# Nanobody substitutions at the surface of UPF0235 protein AMJ83_07350

Target, UPF0235 protein AMJ83_07350 from Bacteria division WOR-3 (possibly one domain of it): MYLRIRVVPRSKQTEIKELAHNHLRVRVLSPPTDNRANKELVAILARYYNKPESSISIKKGLKSRDKLVEIQD

Starting nanobody: QVQLVETGGGLVQAGGSLRLSCAASGRDPKILIMAWFRQAPGTEREFVALITVHGRTDYADSVKGRFVISRDNDKNMAYLQMNSLKSEDTAIYYCGASALFSPRGVRTVEMYKYWGQGTQVTVSS

A model of the two together, with the target as the first chain:
């Protein structure tokens, strides 16, 4: 399953909103520095989809707020 | 927008069971979490149970093991099966819904933008 993710960094709380089918806005606490925001994204997606973090990978946009994410079944 | 209607409340003897239903109408915005809260006279509205669109559940300690939340995504319905009811379960039960998922806030009233009118549950001894 592929997701289009728009990341909003430096938010007061982590948060998911569905913008459209498999297209999410995700707020994260961390600044836009690479690794911490991406780790927070994987963690909240795992909780939201009830999937292990190991099944979630960022395929494109590691350094962009617009990301393509894969969740393996 | 989204409207919520609770049904299934009523009078039941202690030790009995009730099943509450919450119907969500409207498709915009998409609802990501449905939850039950309850309020007895003179108290604040308290969290009971929640279920996400992907089936993740959480329960208040006071109802864990007695209440079961479920949902039907095709019908936009959430259900609360209440077993082994006690007099302290007497309250108005409210269905709440949110188009946002925020792990830290899921048990708070403030996270839920949409509410039903409530259904009375009365447990007699």
């Amino acid at each position: 399953m592929y997701l289009r993710i728009r990341v909003v960094p430096r938010s007061k709380q982590t948060e998911i909103k569905e913008l459209a089918h498999n297209h999410l806005r995700v707020r994260v606490l961390s600044p836009p520095t690479d690794n911490r925001a991406n780790k927070e994204l994987v963690a909240i997606l795992a909780r939201y989809y009830n999937k292990p973090e190991s099944s979630i990978s960022i395929k494109k946009g590691l350094k962009s707020r617009d990301k393509l994410v894969e969740i393996q079944d | 927008q989204v409207q919520l209607v609770e049904t299934g409340g009523g009078l039941v003897q202690a030790g009995g069971s009730l099943r509450l239903s919450c119907a969500a109408s409207g498709r915009d915005p998409k609802i990501l979490i449905m939850a039950w809260f309850r309020q007895a006279p003179g108290t604040e509205r308290e969290f009971v149970a929640l279920i996400t669109v992907h089936g993740r559940t959480d329960y208040a300690d006071s109802v864990k093991g007695r209440f079961v939340i479920s949902r039907d995504n095709d019908k936009n319905m959430a259900y609360l099966q209440m077993n082994s009811l006690k007099s302290e379960d007497t309250a108005i039960y409210y269905c709440g819904a949110s188009a946002l998922f925020s792990p830290r806030g899921v048990r708070t009233v403030e996270m839920y933008k949409y509410w039903g009118q409530g259904t009375q549950v009365t447990v007699s001894s």

The site combined a strand of the target (E15 to E18), the loop before it (Q13, T14) and a helical face (I44, R47, Y48, Y49) followed by N50. In the nanobody's CDR1, K30 formed a salt bridge with target E18, and L32 touched I16, E18 and Y48. In CDR2, V53 and H54 met the target's tyrosines, while R56 sat near the like-charged R47. CDR3 residues L100 to P103 lay along the strand, with F101 and P103 reaching the helix.

All structures and binding effects here are model predictions, and experiments might show otherwise. Residues are numbered sequentially along each chain, without an antibody numbering scheme. Substitutions always refer to the nanobody, and each mutant was compared with the parent sequence, the best design up to that point.

## The CDR loops and the helical face

With V53K and R56V in CDR2 and K113E in CDR3, predicted binding was essentially unchanged. V56 replaced a positive charge near target R47 with a contact to N50. K53 left target Y48 for a salt bridge with E18, but nanobody K30 lost its own, so one ion pair merely replaced another. Position 113 stayed away from the target, and the starting sequence remained the parent.

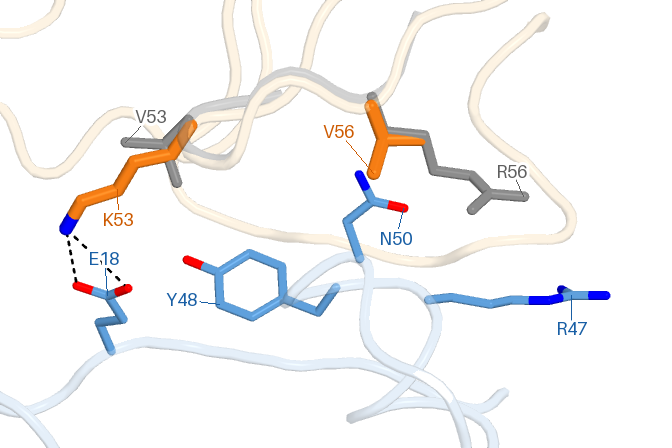
R56V and V53K near target E18, R47, Y48 and N50, with old side chains gray, new ones orange and target residues blue. The close-ups each come from a single predicted structure, whose polar contacts are dashed; the text goes by what most predictions agree on, which may be fewer bonds.

L32M in CDR1 with P103I in CDR3 ranked far worse. The model could not place this mutant reliably. L32 had touched both strand and helix, and P103 had rested against target I44. Removing the proline may have loosened CDR3, though neither substitution was isolated.

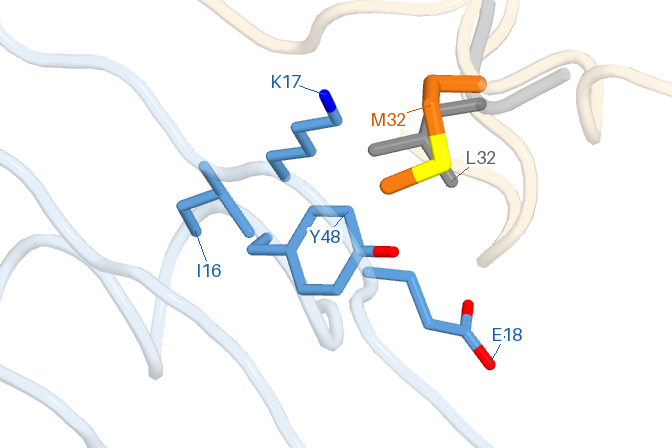
L32M beside target I16, K17, E18 and Y48.

R56V, combined with F101W and G105R in CDR3, improved predicted binding. V56 again met target N50, and R105 reached Q13, which glycine had not. W101 kept the backbone hydrogen bond to target I16 and lay against I16, R47 and Y48, giving up I44. Nanobody P103 moved from I44 to T14, while L32 and V53 left Y48. The broader ring and the relief of charge repulsion were both plausible contributors. All three substitutions entered the parent sequence.

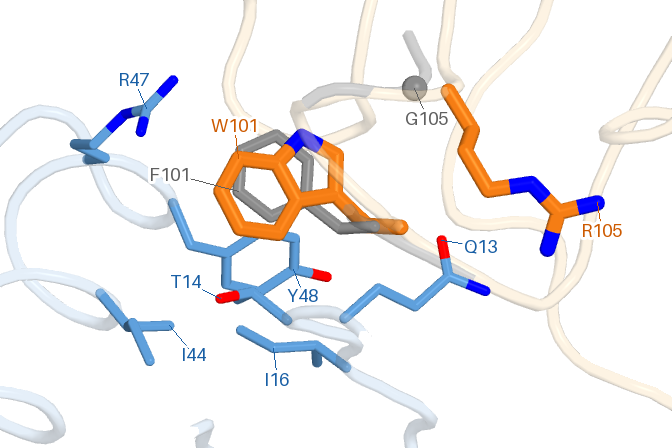
F101W and G105R with target Q13, T14, I16, I44, R47 and Y48.

L32F with R105T left computed binding about level, and the parent was kept. F32 lost leucine's contact with target I16, the shorter T105 only grazed Q13, and nanobody K30 let go of E18. In possible compensation, nanobody H54 gained hydrogen bonds to E18 and Y49, and V56 reached Y49.

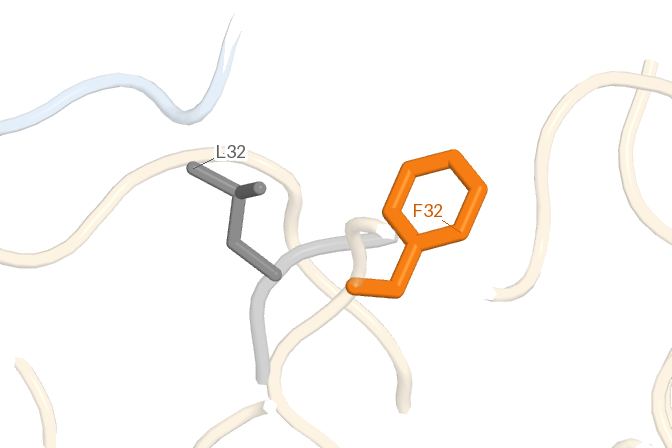
L32F, with the old binder laid onto the new pose and no target residue close enough to draw.

When L32F came with L100I and S102D in CDR3, computed binding fell sharply. The K30 salt bridge was again lost as H54 gained hydrogen bonds, and I100 kept leucine's contacts with target E15 and K17. D102 lost serine's hydrogen bond to the T14 backbone and only brushed Q13 and T14. An acid near target E15 was a plausible cost, although an effect of L100I could not be excluded.

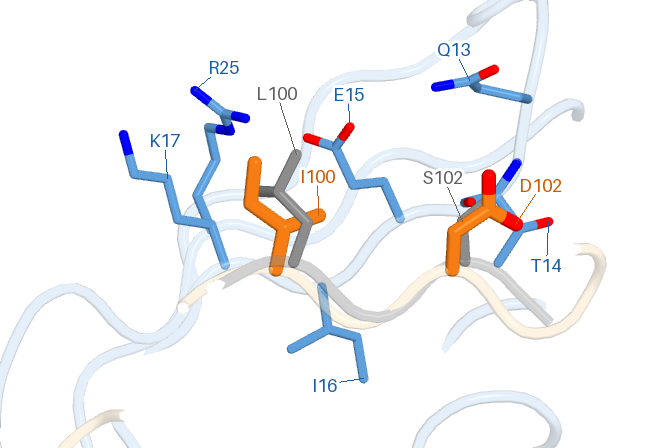
L100I and S102D beside target Q13 to K17 and R25.

The CDR2 pair H54F and V56Y was strongly disfavored by the calculation. No dependable pose emerged. H54 had lain against target Y48 and Y49, and V56 against N50. The new rings may have crowded this edge, and phenylalanine lacks histidine's ability to hydrogen bond.

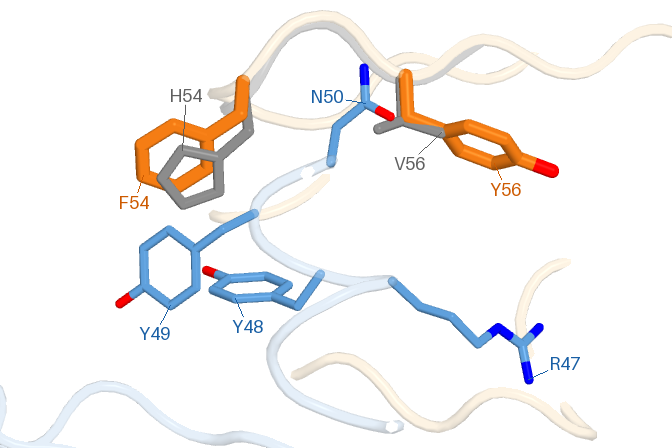
H54F and V56Y, laid onto the earlier design's pose, near target R47 to N50.

K30D with W101Y was expected to hurt binding. D30 turned the salt bridge with target E18 into a meeting of negative charges, a likely penalty. Y101 kept the backbone bond to I16 and contact with I16 and Y48, but lost R47, while nanobody P103 regained I44.

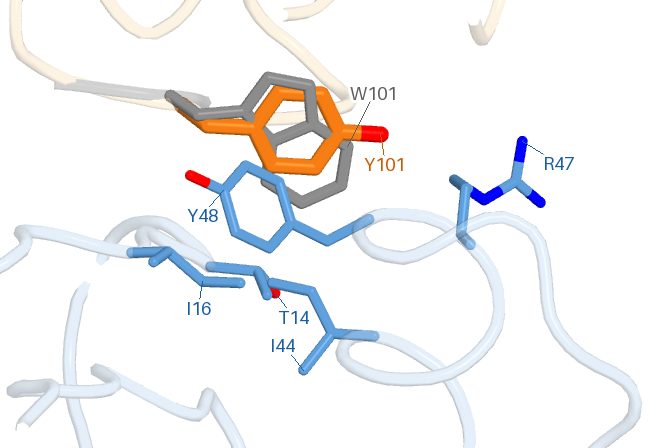
W101Y among target T14, I16, I44, R47 and Y48.

## CDR3 along target Q13 to K17

The CDR3 mutant carrying S102I and V106L ranked better. I102 traded serine's hydrogen bond to the target T14 backbone for contact with Q13 and E15, whose side-chain methylenes can offer a surface to a nonpolar group. Position 106 had no lasting contact before or after, which pointed to I102, although leucine could have shaped the loop. Both were carried forward. In this new parent sequence, nanobody L32 touched E18 and R105 hydrogen bonded to Q13.

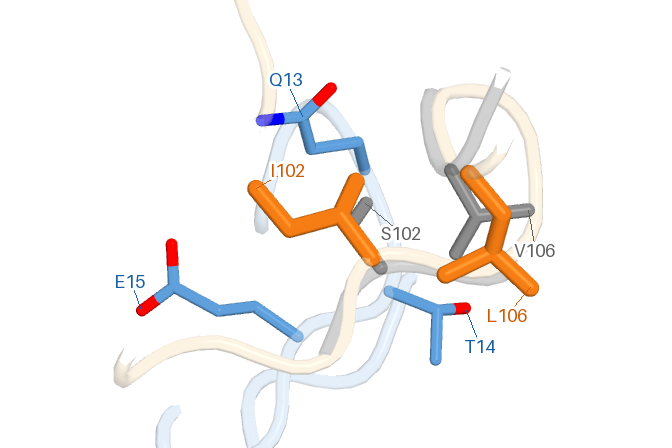
S102I and V106L with target Q13, T14 and E15.

Predicted binding was greatly reduced by L32Y with the CDR3 substitutions A99S and R105Q. Y32 still touched target E18, Q105 still hydrogen bonded to Q13, and S99 lost only alanine's faint contact with I16 and K17. These small differences did not explain so large a drop.

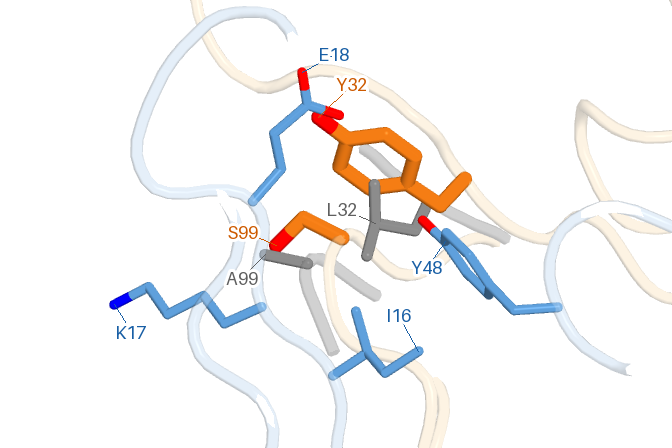
L32Y and A99S near target I16, K17, E18 and Y48.

Computed binding went down with V56F and L100M. F56 lost valine's contact with target N50, and M100 held E15 but lost K17. Each longer side chain thus touched less of the target, suggesting that shape mattered more than added reach.

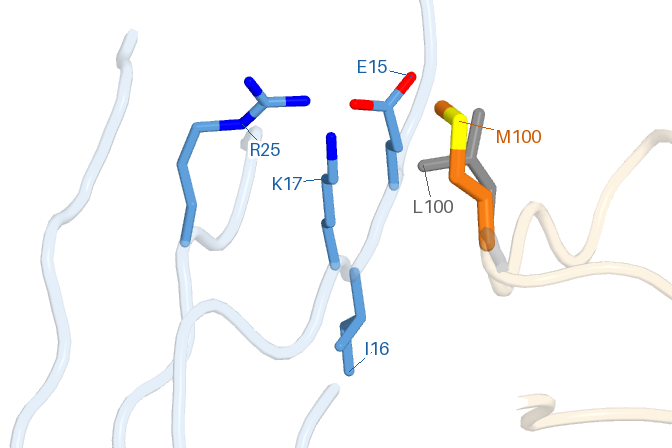
L100M beside target E15, I16, K17 and R25.

H54F, L100E and I102F together ranked far worse. The model found no convincing placement. The parent's residues had covered target Y48 and Y49, E15 and K17, and Q13 and E15, respectively. E100 might have been repelled by E15, but H54F had also appeared in an earlier mutant without a dependable pose.

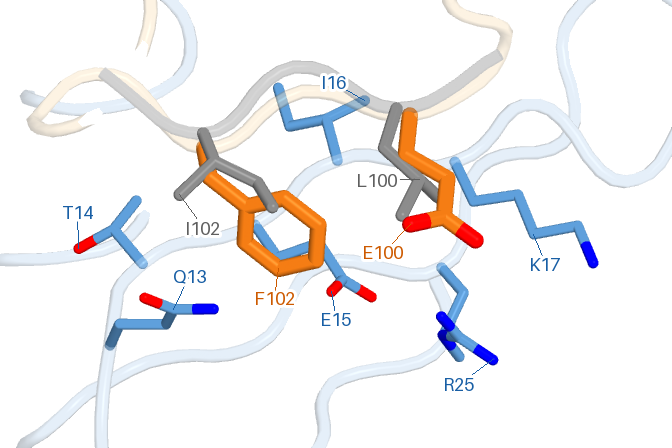
L100E and I102F, laid onto the earlier design's pose, along target Q13 to K17 and R25.

The calculation disfavored L32M with W101Y. M32 spread from target E18 to I16, K17 and Y48, while Y101 again kept its backbone bond but lost R47. Wider contact at position 32 was not enough, and the recurring tyrosine was a reasonable suspect.

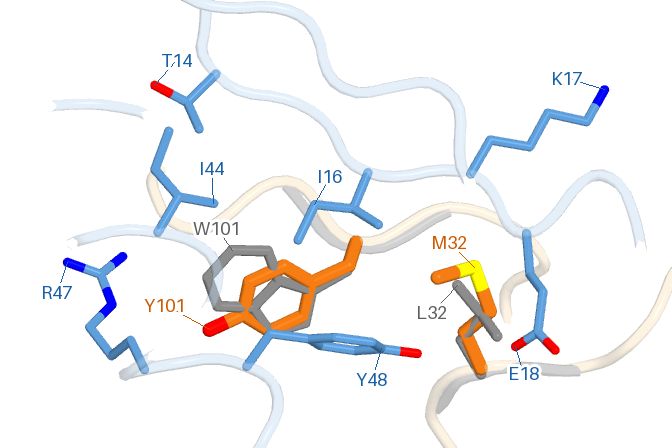
W101Y and L32M with target I16, K17, E18, R47 and Y48.

V56K, I102V and P103R were expected to hurt binding badly. The pose shifted, and both K56 and R103 sat near target R47, where their positive charges were probably repelled. K56 lost N50, the smaller V102 kept E15 but lost Q13, and nanobody R105 lost its hydrogen bond to Q13. R103 did gain a backbone hydrogen bond with target T14, against which proline had rested.

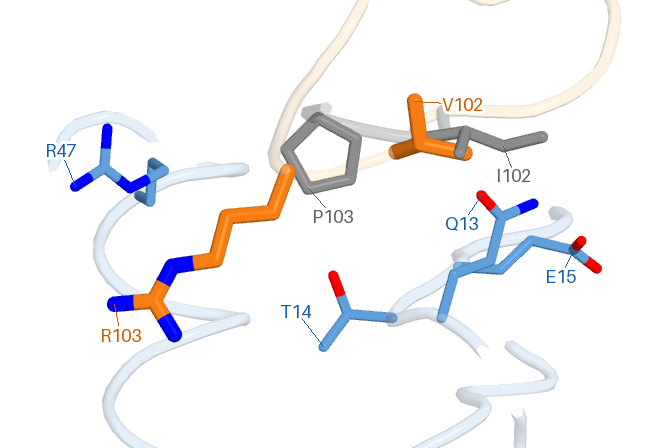
I102V and P103R near target Q13, T14, E15 and R47.

With W101Q and I102T, computed binding dropped steeply. The nanobody adopted a different pose, in which neither residue held the target and the backbone bond to I16 was gone. Smaller, polar side chains apparently could not replace the nonpolar surface at the center of CDR3.

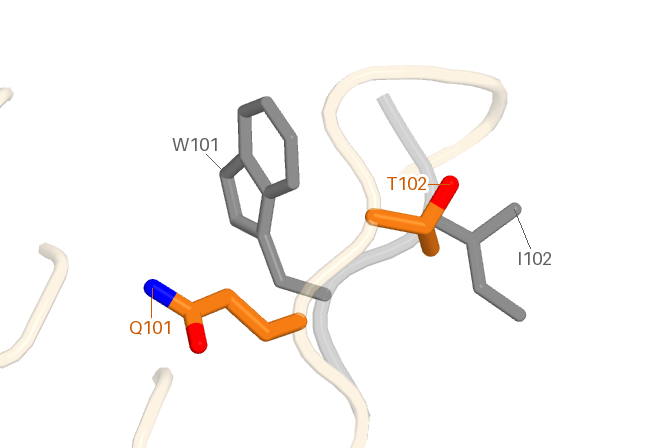
W101Q and I102T, with the old binder laid onto the new pose and no target residue near enough to draw.

## CDR1 and CDR2 around target E18 and Y48

L32K with H54N greatly reduced predicted binding. The pose changed, with K32 off target E18 and N54 off Y48 and Y49. Lysine formed no salt bridge despite replacing a neighbor of E18, and asparagine may have lacked the ring surface needed against the tyrosines.

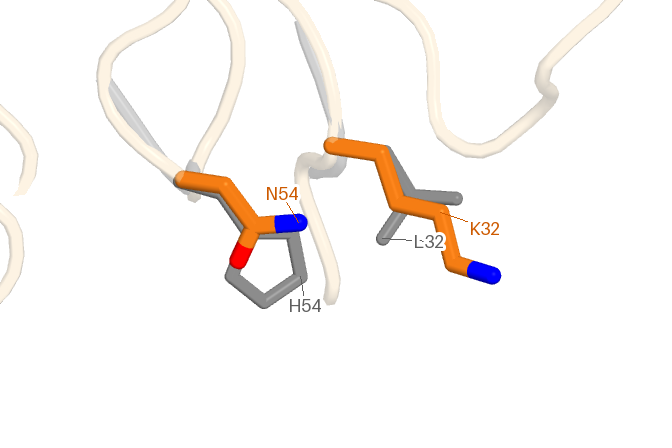
L32K and H54N, with the old binder laid onto the new pose and no target residue within drawing range.

The combination K30Y, H54W and W101H ranked far below the parent sequence. Its pose was too uncertain to read contacts from. It removed the charge that paired with target E18, enlarged the ring beside Y48 and Y49, and shrank the one against I16 and R47, any of which could have mattered.

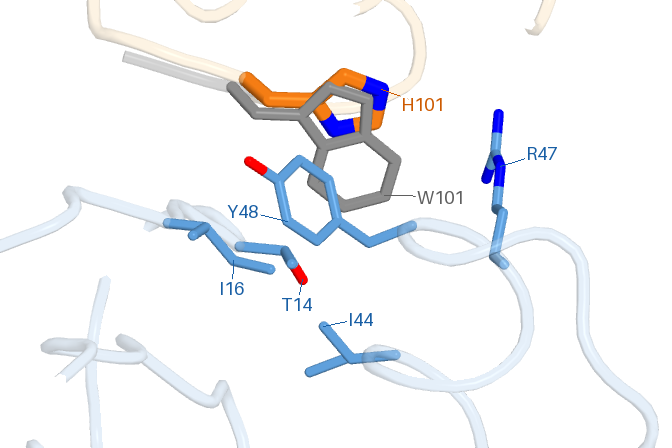
W101H, laid onto the earlier design's pose, among target I16, I44, R47 and Y48.

The CDR1 pair K30R and L32I was favored by the calculation. R30 preserved the contact and salt bridge with target E18, while I32 kept E18 and added Y48. Nanobody H54 also gained a hydrogen bond to E18, which now had both a charged and a hydrogen-bonding partner. Arginine's broad guanidinium and isoleucine's branching may each have helped, and both joined the parent sequence.

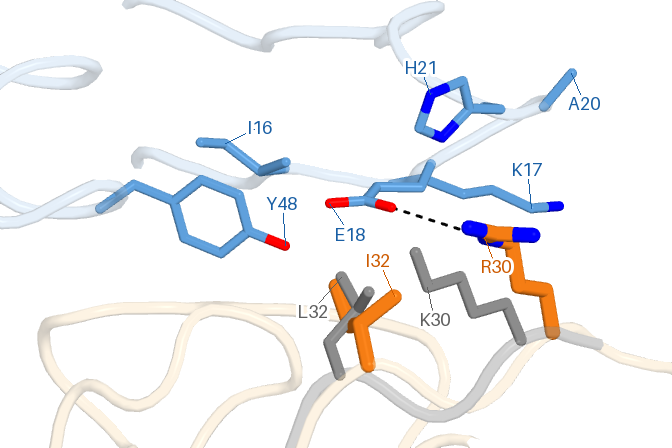
L32I and K30R near target I16, K17, E18, A20, H21 and Y48.

The reversions I32L and W101F, with T108S in CDR3, sent computed binding far down. L32 still touched target E18 and Y48, F101 kept tryptophan's partners and added I44, and nanobody P103 also reached I44. Position 108 stayed out of contact. The only visible loss was the hydrogen bond from nanobody H54 to E18, which seemed too little to explain the size of the fall.

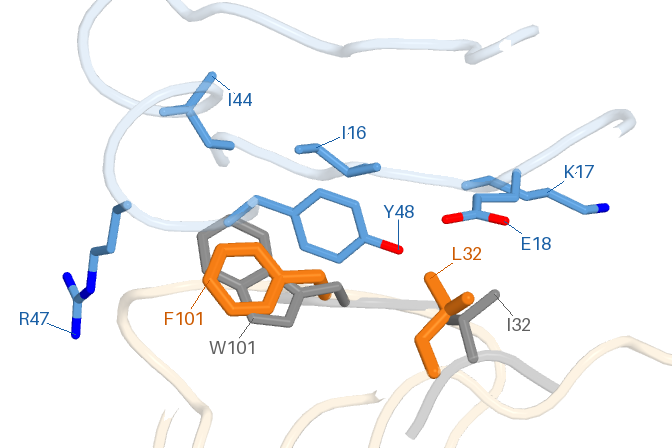
W101F and I32L with target I16, K17, E18, I44, R47 and Y48.

I32L with T52I in CDR2 and L106V in CDR3 ranked worse. L32 moved from target E18 and Y48 to I16, I52 newly touched Y48, and V106 lost leucine's faint contact with R47, which nanobody P103 now reached. Nanobody H54 exchanged its hydrogen bond to E18 for one to the Y48 backbone. Both mutants restoring L32 thus lost the E18 bond, suggesting that isoleucine helped position H54.

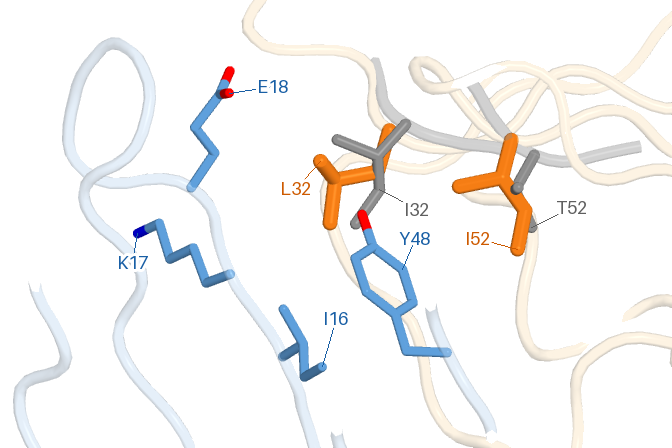
I32L and T52I beside target I16, K17, E18 and Y48.

## The whole interface

The best design carried K30R, L32I, R56V, F101W, S102I, G105R and V106L. It ranked far better than the start, and its interface was predicted with confidence.

Final nanobody: QVQLVETGGGLVQAGGSLRLSCAASGRDPRIIIMAWFRQAPGTEREFVALITVHGVTDYADSVKGRFVISRDNDKNMAYLQMNSLKSEDTAIYYCGASALWIPRRLRTVEMYKYWGQGTQVTVSS

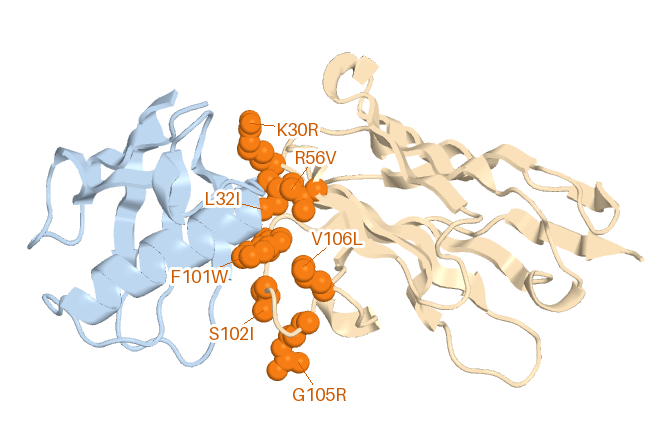
The final complex, with the target pale blue, the binder pale orange and side chains that differ from the start as orange spheres.

Because substitutions came in groups, the preferences at single positions remained inferences. At the center, the predictions favored nanobody W101, with its backbone bonded to target I16 and its large ring against I16, R47 and Y48. Along the strand and preceding loop, they favored nonpolar neighbors: L100 against E15 and K17, I102 against Q13 and E15, and P103 against T14. Nanobody R105 supplied a hydrogen bond to Q13, though a threonine mutant had held level.

Around target E18 and the tyrosines, the predictions favored a positive charge at nanobody position 30, a branched aliphatic residue such as isoleucine at 32, and histidine at 54, whose ring could both touch Y48 and Y49 and hydrogen bond to E18. A small, uncharged valine at 56 suited target N50.

The calculation disfavored mutants that put acids near target E15 or E18, added positive charge near R47, placed bulky aromatics at nanobody 54 or 56, removed P103, or replaced W101 with a smaller side chain.